# Tuning a minibinder against Ostreococcus glutathione peroxidase

The target was glutathione peroxidase from Ostreococcus.

Target sequence: MGASHSAPTPDVDDVQSLDQLPSARTATGEDFDFKSTRNKVTLVVNVASACGLTTKNYADFASLQDRFGDDLVILAFPCNQFLFQESGSSKSICAFAQKRGFKGTVFEKCKVNGKAASHVFRWLKRAQRVRRVQWNFGKFLVDRKGRVRGYFSPHTRPMEFEDAIKALLDEPVDADAS

Starting binder sequence: MSEEEDDKYDILVQYAAEYLKETGNVEEAIARLEKSVKEGKIKADEKDVKEVFYHFRKEAKEQ

Computed backbone of the complex, before any changes:
Amino acid sequence: MGASHSAPTPDVDDVQSLDQLPSARTATGEDFDFKSTRNKVTLVVNVASACGLTTKNYADFASLQDRFGDDLVILAFPCNQFLFQESGSSKSICAFAQKRGFKGTVFEKCKVNGKAASHVFRWLKRAQRVRRVQWNFGKFLVDRKGRVRGYFSPHTRPMEFEDAIKALLDEPVDADAS
Amino acid sequence: MSEEEDDKYDILVQYAAEYLKETGNVEEAIARLEKSVKEGKIKADEKDVKEVFYHFRKEAKEQ
Repeated sequence: MGASHSAPTPDVDDVQSLDQLPSARTATGEDFDFKSTRNKVTLVVNVASACGLTTKNYADFASLQDRFGDDLVILAFPCNQFLFQESGSSKSICAFAQKRGFKGTVFEKCKVNGKAASHVFRWLKRAQRVRRVQWNFGKFLVDRKGRVRGYFSPHTRPMEFEDAIKALLDEPVDADAS
Repeated sequence: MSEEEDDKYDILVQYAAEYLKETGNVEEAIARLEKSVKEGKIKADEKDVKEVFYHFRKEAKEQ
């Protein structure tokens, strides 16, 4: 049970797109509003500071943010479920990411699998039909309409799907909203 | 059913972590984990075991 001290996780049964998700708490204790992901490509990743994959993933996150700027949102969810490799405080986890050039949002530590999984990951897994996140650095890629378009395994480096991000950014967005 | 499968996977990863803590060596932890699954001490399907070993070994190489 490594439960957070918060109430039961929000219901996401009726959520159709990322921007409709109930808020999630950031590592600084603020509520993140998923409406801010509208019209952007979003990369959602479970992260750990003490994993062998960490350095390469954060380097690639920085490279992708340099290339795509404000068009790409990266949401990092610290998770301790894989070999207990993210045991630090929210403050230290944020500092670790920032020192490696991370410009996205670091969230409060959460679970990604099991009954107590974050509502964000429960929704992502269902939307992409992913049974479970296998390890640190599973990657969900979400298009500008908030639809989950891909899941990349922990050992796929983010730069390997740079062209997929570009393709999603190049897709037309519905102009009905004027 | 999917919650039950996630529980089994979590248990498998927990044993991996305990064996790593006890042995201090990734390959020894893998060997012990393999033995425990083969002997029925840990209930896991073959696909999940291979996946955990893959990540374990890959992580050791990255260090």

All structures and binding outcomes here were computed, and none was checked by experiment.

## 1. V13H

V13H, in the binder's first helix, was predicted to boost binding. Valine had rested against target F82 and W135. Histidine kept those contacts, reached target Q81 and L83, and formed a hydrogen bond to the L83 backbone. Its ring probably suited this patch because it could both cover nonpolar surface and pair with an exposed backbone group. Binder D10 also gained a hydrogen bond to target Q81. This design became the parent, the basis for further substitutions and comparisons.

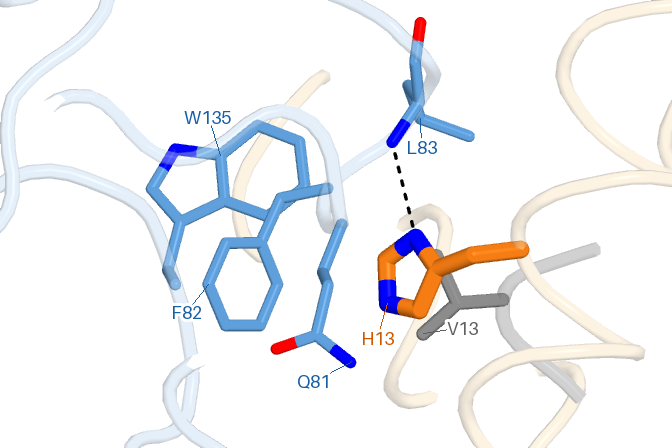
V13H is shown with the old side chain in gray, the new one in orange, and target Q81, F82, L83 and W135 in blue. In every panel, a dashed line is a polar contact in that particular model; the discussion ignores those that don't recur across predictions.

## 2. E62Q

E62Q, near the end of the binder's third helix, left predicted affinity about the same. Glutamine preserved the backbone hydrogen bond with target K56 and added a hydrogen bond to target H155. A backbone interaction does not need a charged side chain, which may explain the tolerance. The parent was kept.

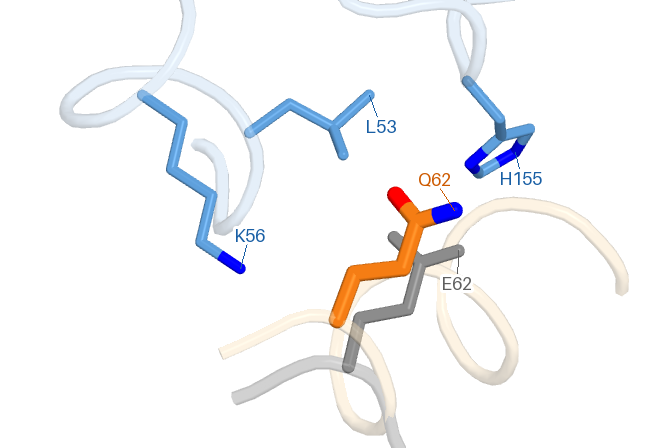
E62Q is shown beside target L53, K56 and H155.

## 3. E3A, E5D and D10F

Together, E3A, E5D and D10F in the first helix were predicted to be harmful. The design could not be placed reliably on the target, so its new contacts were unknown. In the parent, E3 lay against target K115, E5 grazed target R131 and R132, and D10 formed a hydrogen bond with target Q81 and a salt bridge with target K111. Phenylalanine could form neither bond, making D10F a plausible cause, though it was not tested alone. All three were discarded.

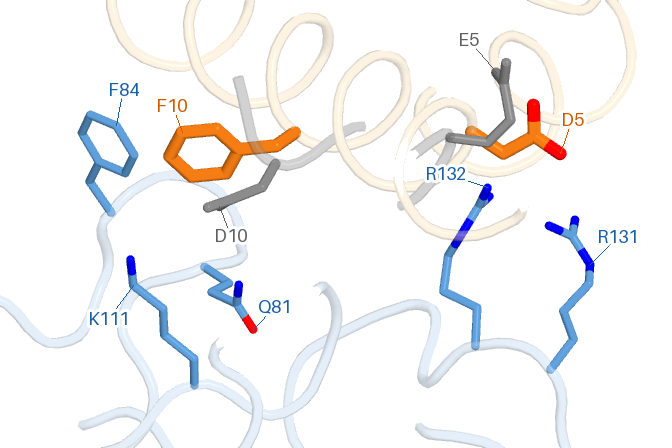
D10F and E5D are shown with target Q81, F84, K111, R131 and R132.

## 4. E59R

With E59R in the third helix, predicted affinity fell, and the binder's position became uncertain. Glutamate had nestled against target C51, G52, L53 and W135, forming hydrogen bonds to the backbone of G52 and L53. Backbone NH groups are good partners for a carboxylate, whereas arginine is longer, positive and itself a hydrogen bond donor. That mismatch was a likely explanation, and the parent kept E59.

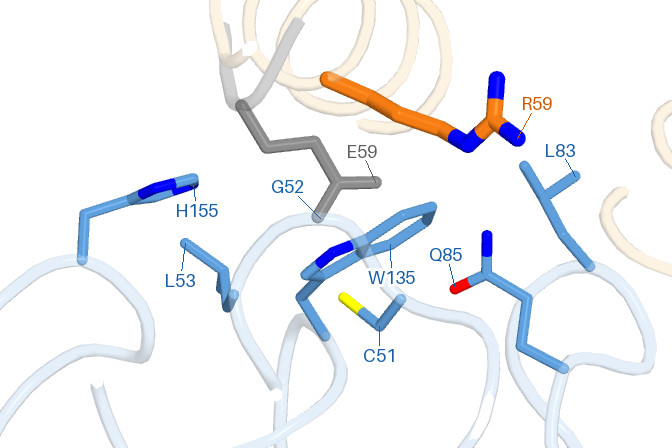
E59R is shown among target C51, G52, L53, L83, Q85, W135 and H155.

## 5. E62K

E62K was predicted to be harmless, though no help. The backbone hydrogen bond with target K56 disappeared, and lysine found no lasting partner. Since acidic, neutral and basic residues had performed alike, binder position 62 appeared to contribute little. The parent was unchanged.

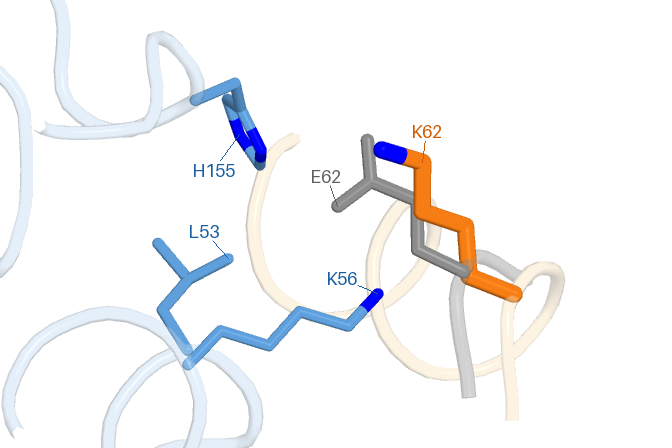
E62K is shown near target L53, K56 and H155.

## 6. D6W

D6W, in the first helix, was predicted to diminish binding. Aspartate had touched target N113 and formed salt bridges with target R131 and R132. Tryptophan contacted those same residues and target G114, but without the charge pairing. A bulky ring may have been a poor fit for such polar surroundings, despite its wider reach. It was dropped.

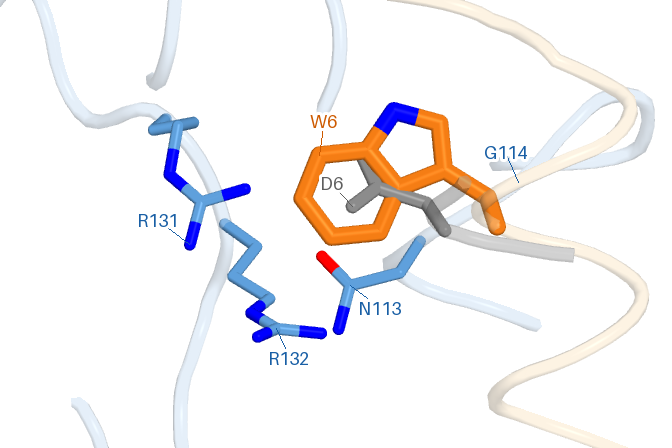
D6W is shown with target N113, G114, R131 and R132.

## 7. E4S

Predicted affinity fell with E4S, near the start of the first helix. Glutamate had only brushed target K115, and serine made no consistent contact. Elsewhere, binder D10 lost its salt bridge with target K111. The faint contact at position 4 hardly explained the result, although losing negative charge near a basic surface could have mattered. The parent retained E4.

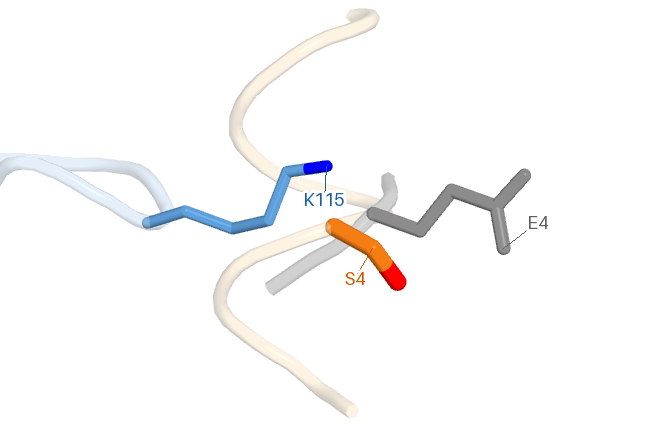
E4S is shown next to target K115.

## 8. E3D

E3D was predicted to be helpful. Glutamate had leaned on target K115, while aspartate touched both G114 and K115 and formed a salt bridge with target R122. The charge was the same but the side chain was shorter, suggesting that the benefit came from better placement of the acid. This design, carrying V13H and E3D, became the parent.

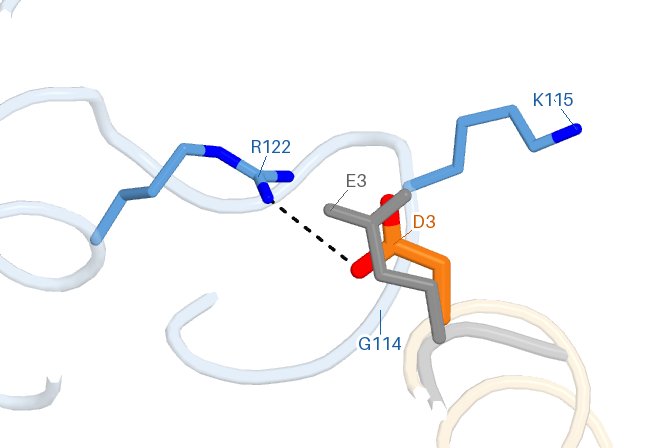
E3D is shown with target G114, K115 and R122.

## 9. K58L

K58L, in the third helix, was predicted to diminish binding. Lysine and leucine both lay against target H155, so the local contact offered no explanation. Farther away, binder D7 lost its hydrogen bond to the target K115 backbone, and binder D10 lost its salt bridge with target K111. Some contacts formed elsewhere, but in this background the binder may have sat less favorably overall. The parent stayed as it was.

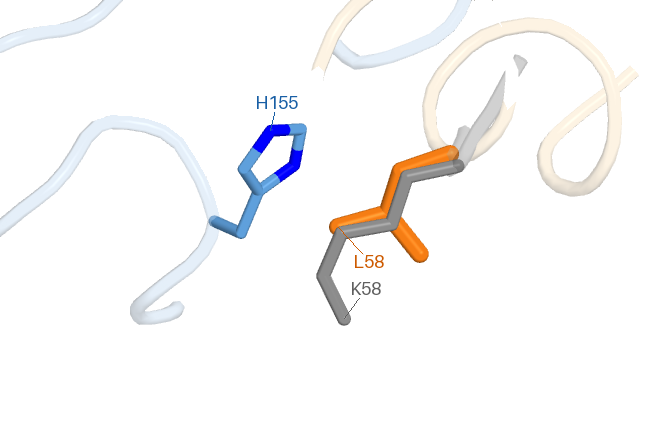
K58L is shown beside target H155.

## 10. D6P

D6P was predicted to be harmful. Aspartate's contact with target N113 and its salt bridges with target R131 and R132 vanished, and proline made no stable contact. Proline lacks the backbone NH that helps hold a helix together, so it may have distorted the first helix. Consistent with that, binder D3, D7 and D10 each lost an interaction, although D7 picked up target R132. D6 was retained.

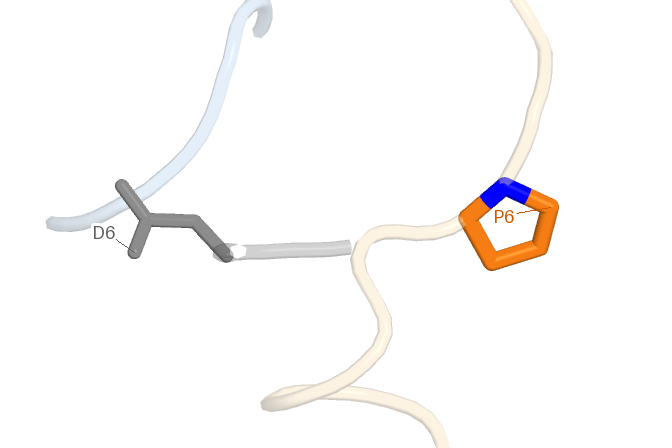
D6P is shown with the old binder overlaid on the new pose, and no target residue is near enough to appear.

## 11. Y9M

With Y9M in the first helix, predicted affinity rose. Tyrosine had lain against target R132 and formed a hydrogen bond to the target Q134 backbone, whereas methionine only skimmed R132. Binder E62 gained a hydrogen bond to target H155, but binder D48 lost a salt bridge with target R132. These contacts did not account for the gain, though a flexible side chain may have been easier to accommodate than a rigid ring. Y9M joined the parent.

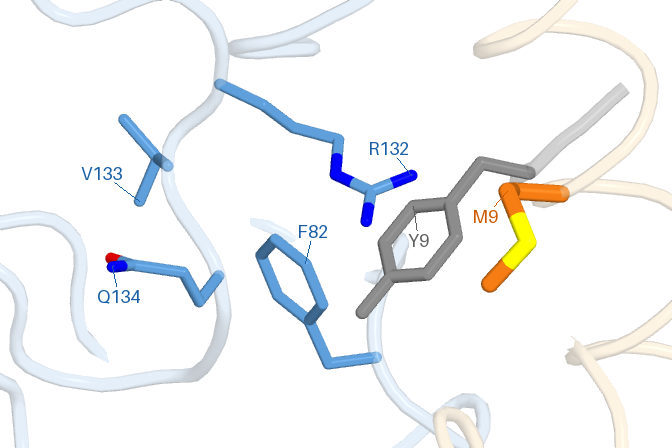
Y9M is shown with target F82, R132, V133 and Q134.

## 12. D10E, H13N and H55Y

The combination of D10E and H13N in the first helix with H55Y in the third was predicted to diminish binding. E10 kept the hydrogen bond to target Q81 but lost the salt bridge with target K111. N13 made only glancing contacts around target F82 and W135 and lacked histidine's hydrogen bond to the target L83 backbone. Y55 stayed against target Q134 and W135, trading a hydrogen bond with target H155 for contact with that residue and P154.

The looser fit at positions 10 and 13 may have been responsible, but the effects could not be separated. None of the substitutions was kept.

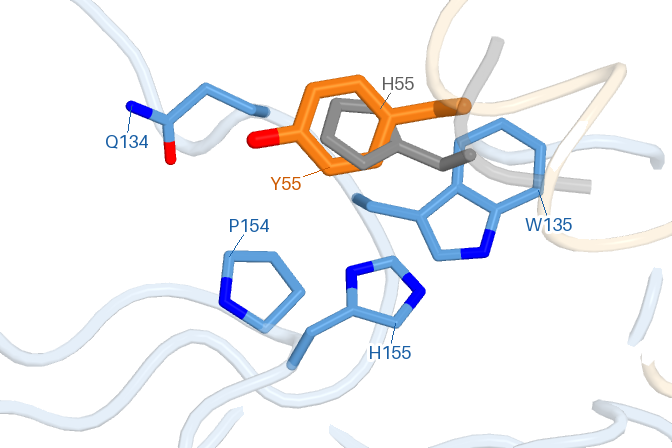
H55Y is shown with target Q134, W135, P154 and H155.

## 13. H55F, K58L and E59D

H55F, K58L and E59D, all in the third helix, were together predicted to boost binding. Phenylalanine gave up histidine's hydrogen bond to target H155 and settled against target Q134, W135, P154 and H155, a ring-rich surface plausibly suited to an aromatic side chain. L58 touched target L53 as well as H155. D59 kept glutamate's hydrogen bonds to the target G52 backbone and W135, added one to target Q85, and lay against target C51.

No single substitution could be credited. K58L had been predicted to be harmful alone in an earlier parent, so either its effect depended on context or the others outweighed it. All three entered the parent.

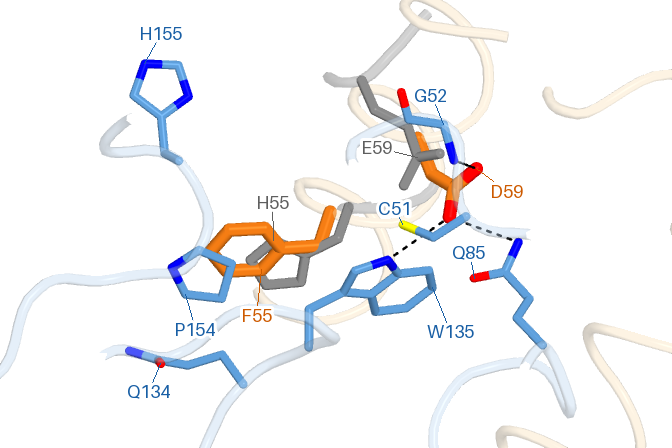
E59D and H55F are shown with target C51, G52, Q85, Q134, W135, P154 and H155.

## 14. D6Q

D6Q made little difference to predicted affinity. Glutamine lost the salt bridges with target R131 and R132 but stayed against target N113 and reached G114. The charge at binder position 6 was therefore dispensable in this background. Tryptophan's bulk and proline's backbone constraints now looked like better explanations for their outcomes than lost charge alone. The parent was kept.

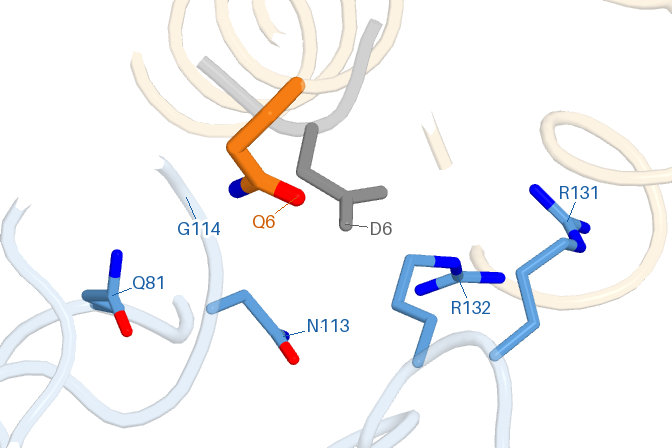
D6Q is shown with target Q81, N113, G114, R131 and R132.

## 15. M1V

M1V, in the loop at the binder's N terminus, was predicted to be harmless. Methionine had no persistent partner, while valine touched target R131. A small contact from a probably mobile chain end seemed to add little, and the substitution was not adopted.

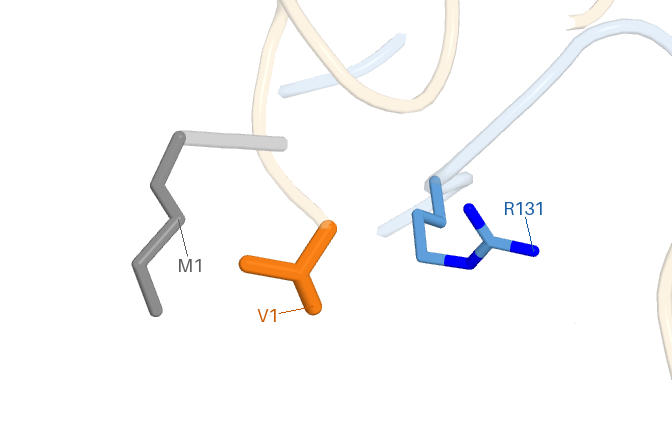
M1V is shown near target R131, with the old binder overlaid on the new pose.

## 16. D3E, D6E and A16L

With D3E, D6E and A16L in the first helix, predicted affinity held roughly steady. E3 touched target G114 and K115, as D3 had. E6 left target N113, R131 and R132, instead forming a hydrogen bond to the target G114 backbone and a salt bridge with target K125. L16 rested on target L83, which alanine had scarcely reached. The effects may each have been small or may have cancelled out, and the parent remained in place.

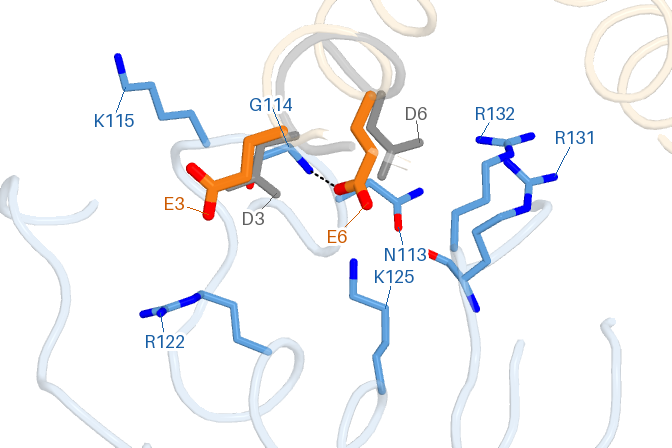
D6E and D3E are shown with target N113, G114, K115, R122, K125, R131 and R132.

## What this target wants from a binder

The best was design 13, carrying E3D, Y9M, V13H, H55F, K58L and E59D. It was predicted to bind far better than the starting design, and its interface was modeled with confidence.

Final binder sequence: MSDEEDDKMDILHQYAAEYLKETGNVEEAIARLEKSVKEGKIKADEKDVKEVFYFFRLDAKEQ

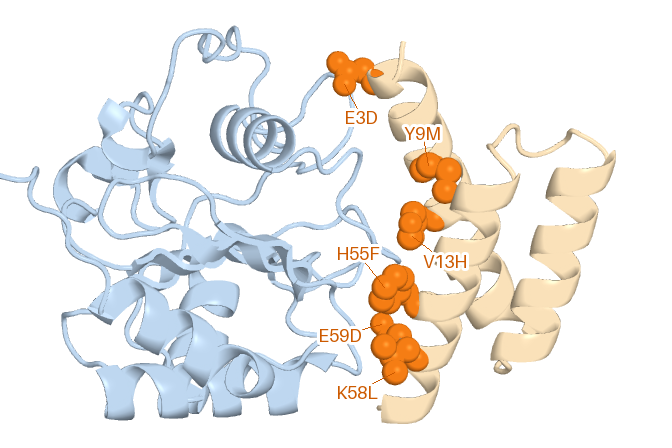
The whole final complex is shown with the target in pale blue, the binder in pale orange, and side chains that differ from the start as orange spheres.

Along the binder's first helix, the predictions favored acidic residues facing the target's basic surface: D3 beside K115, D6 near R131 and R132, and D10 paired with K111 and Q81. Binder position 6 also accepted glutamine. Binder position 13 favored histidine, which covered target F82 and W135 while bonding to the L83 backbone, and position 9 favored methionine over tyrosine.

Along the third helix, the favored arrangement put aromatic F55 against target W135, P154 and H155, nonpolar L58 against target L53 and H155, and the short acid D59 among target G52, Q85 and W135. These substitutions were supported only as a set. Binder F56, never varied, added contact with target L83 and W135, while positions 1 and 62 tolerated the changes tried.

The predictions argued against tryptophan or proline at binder position 6, serine at 4, arginine at 59, and leucine at 58 on its own. Changes to D10 or H13 also called for caution, although that evidence came from combined substitutions.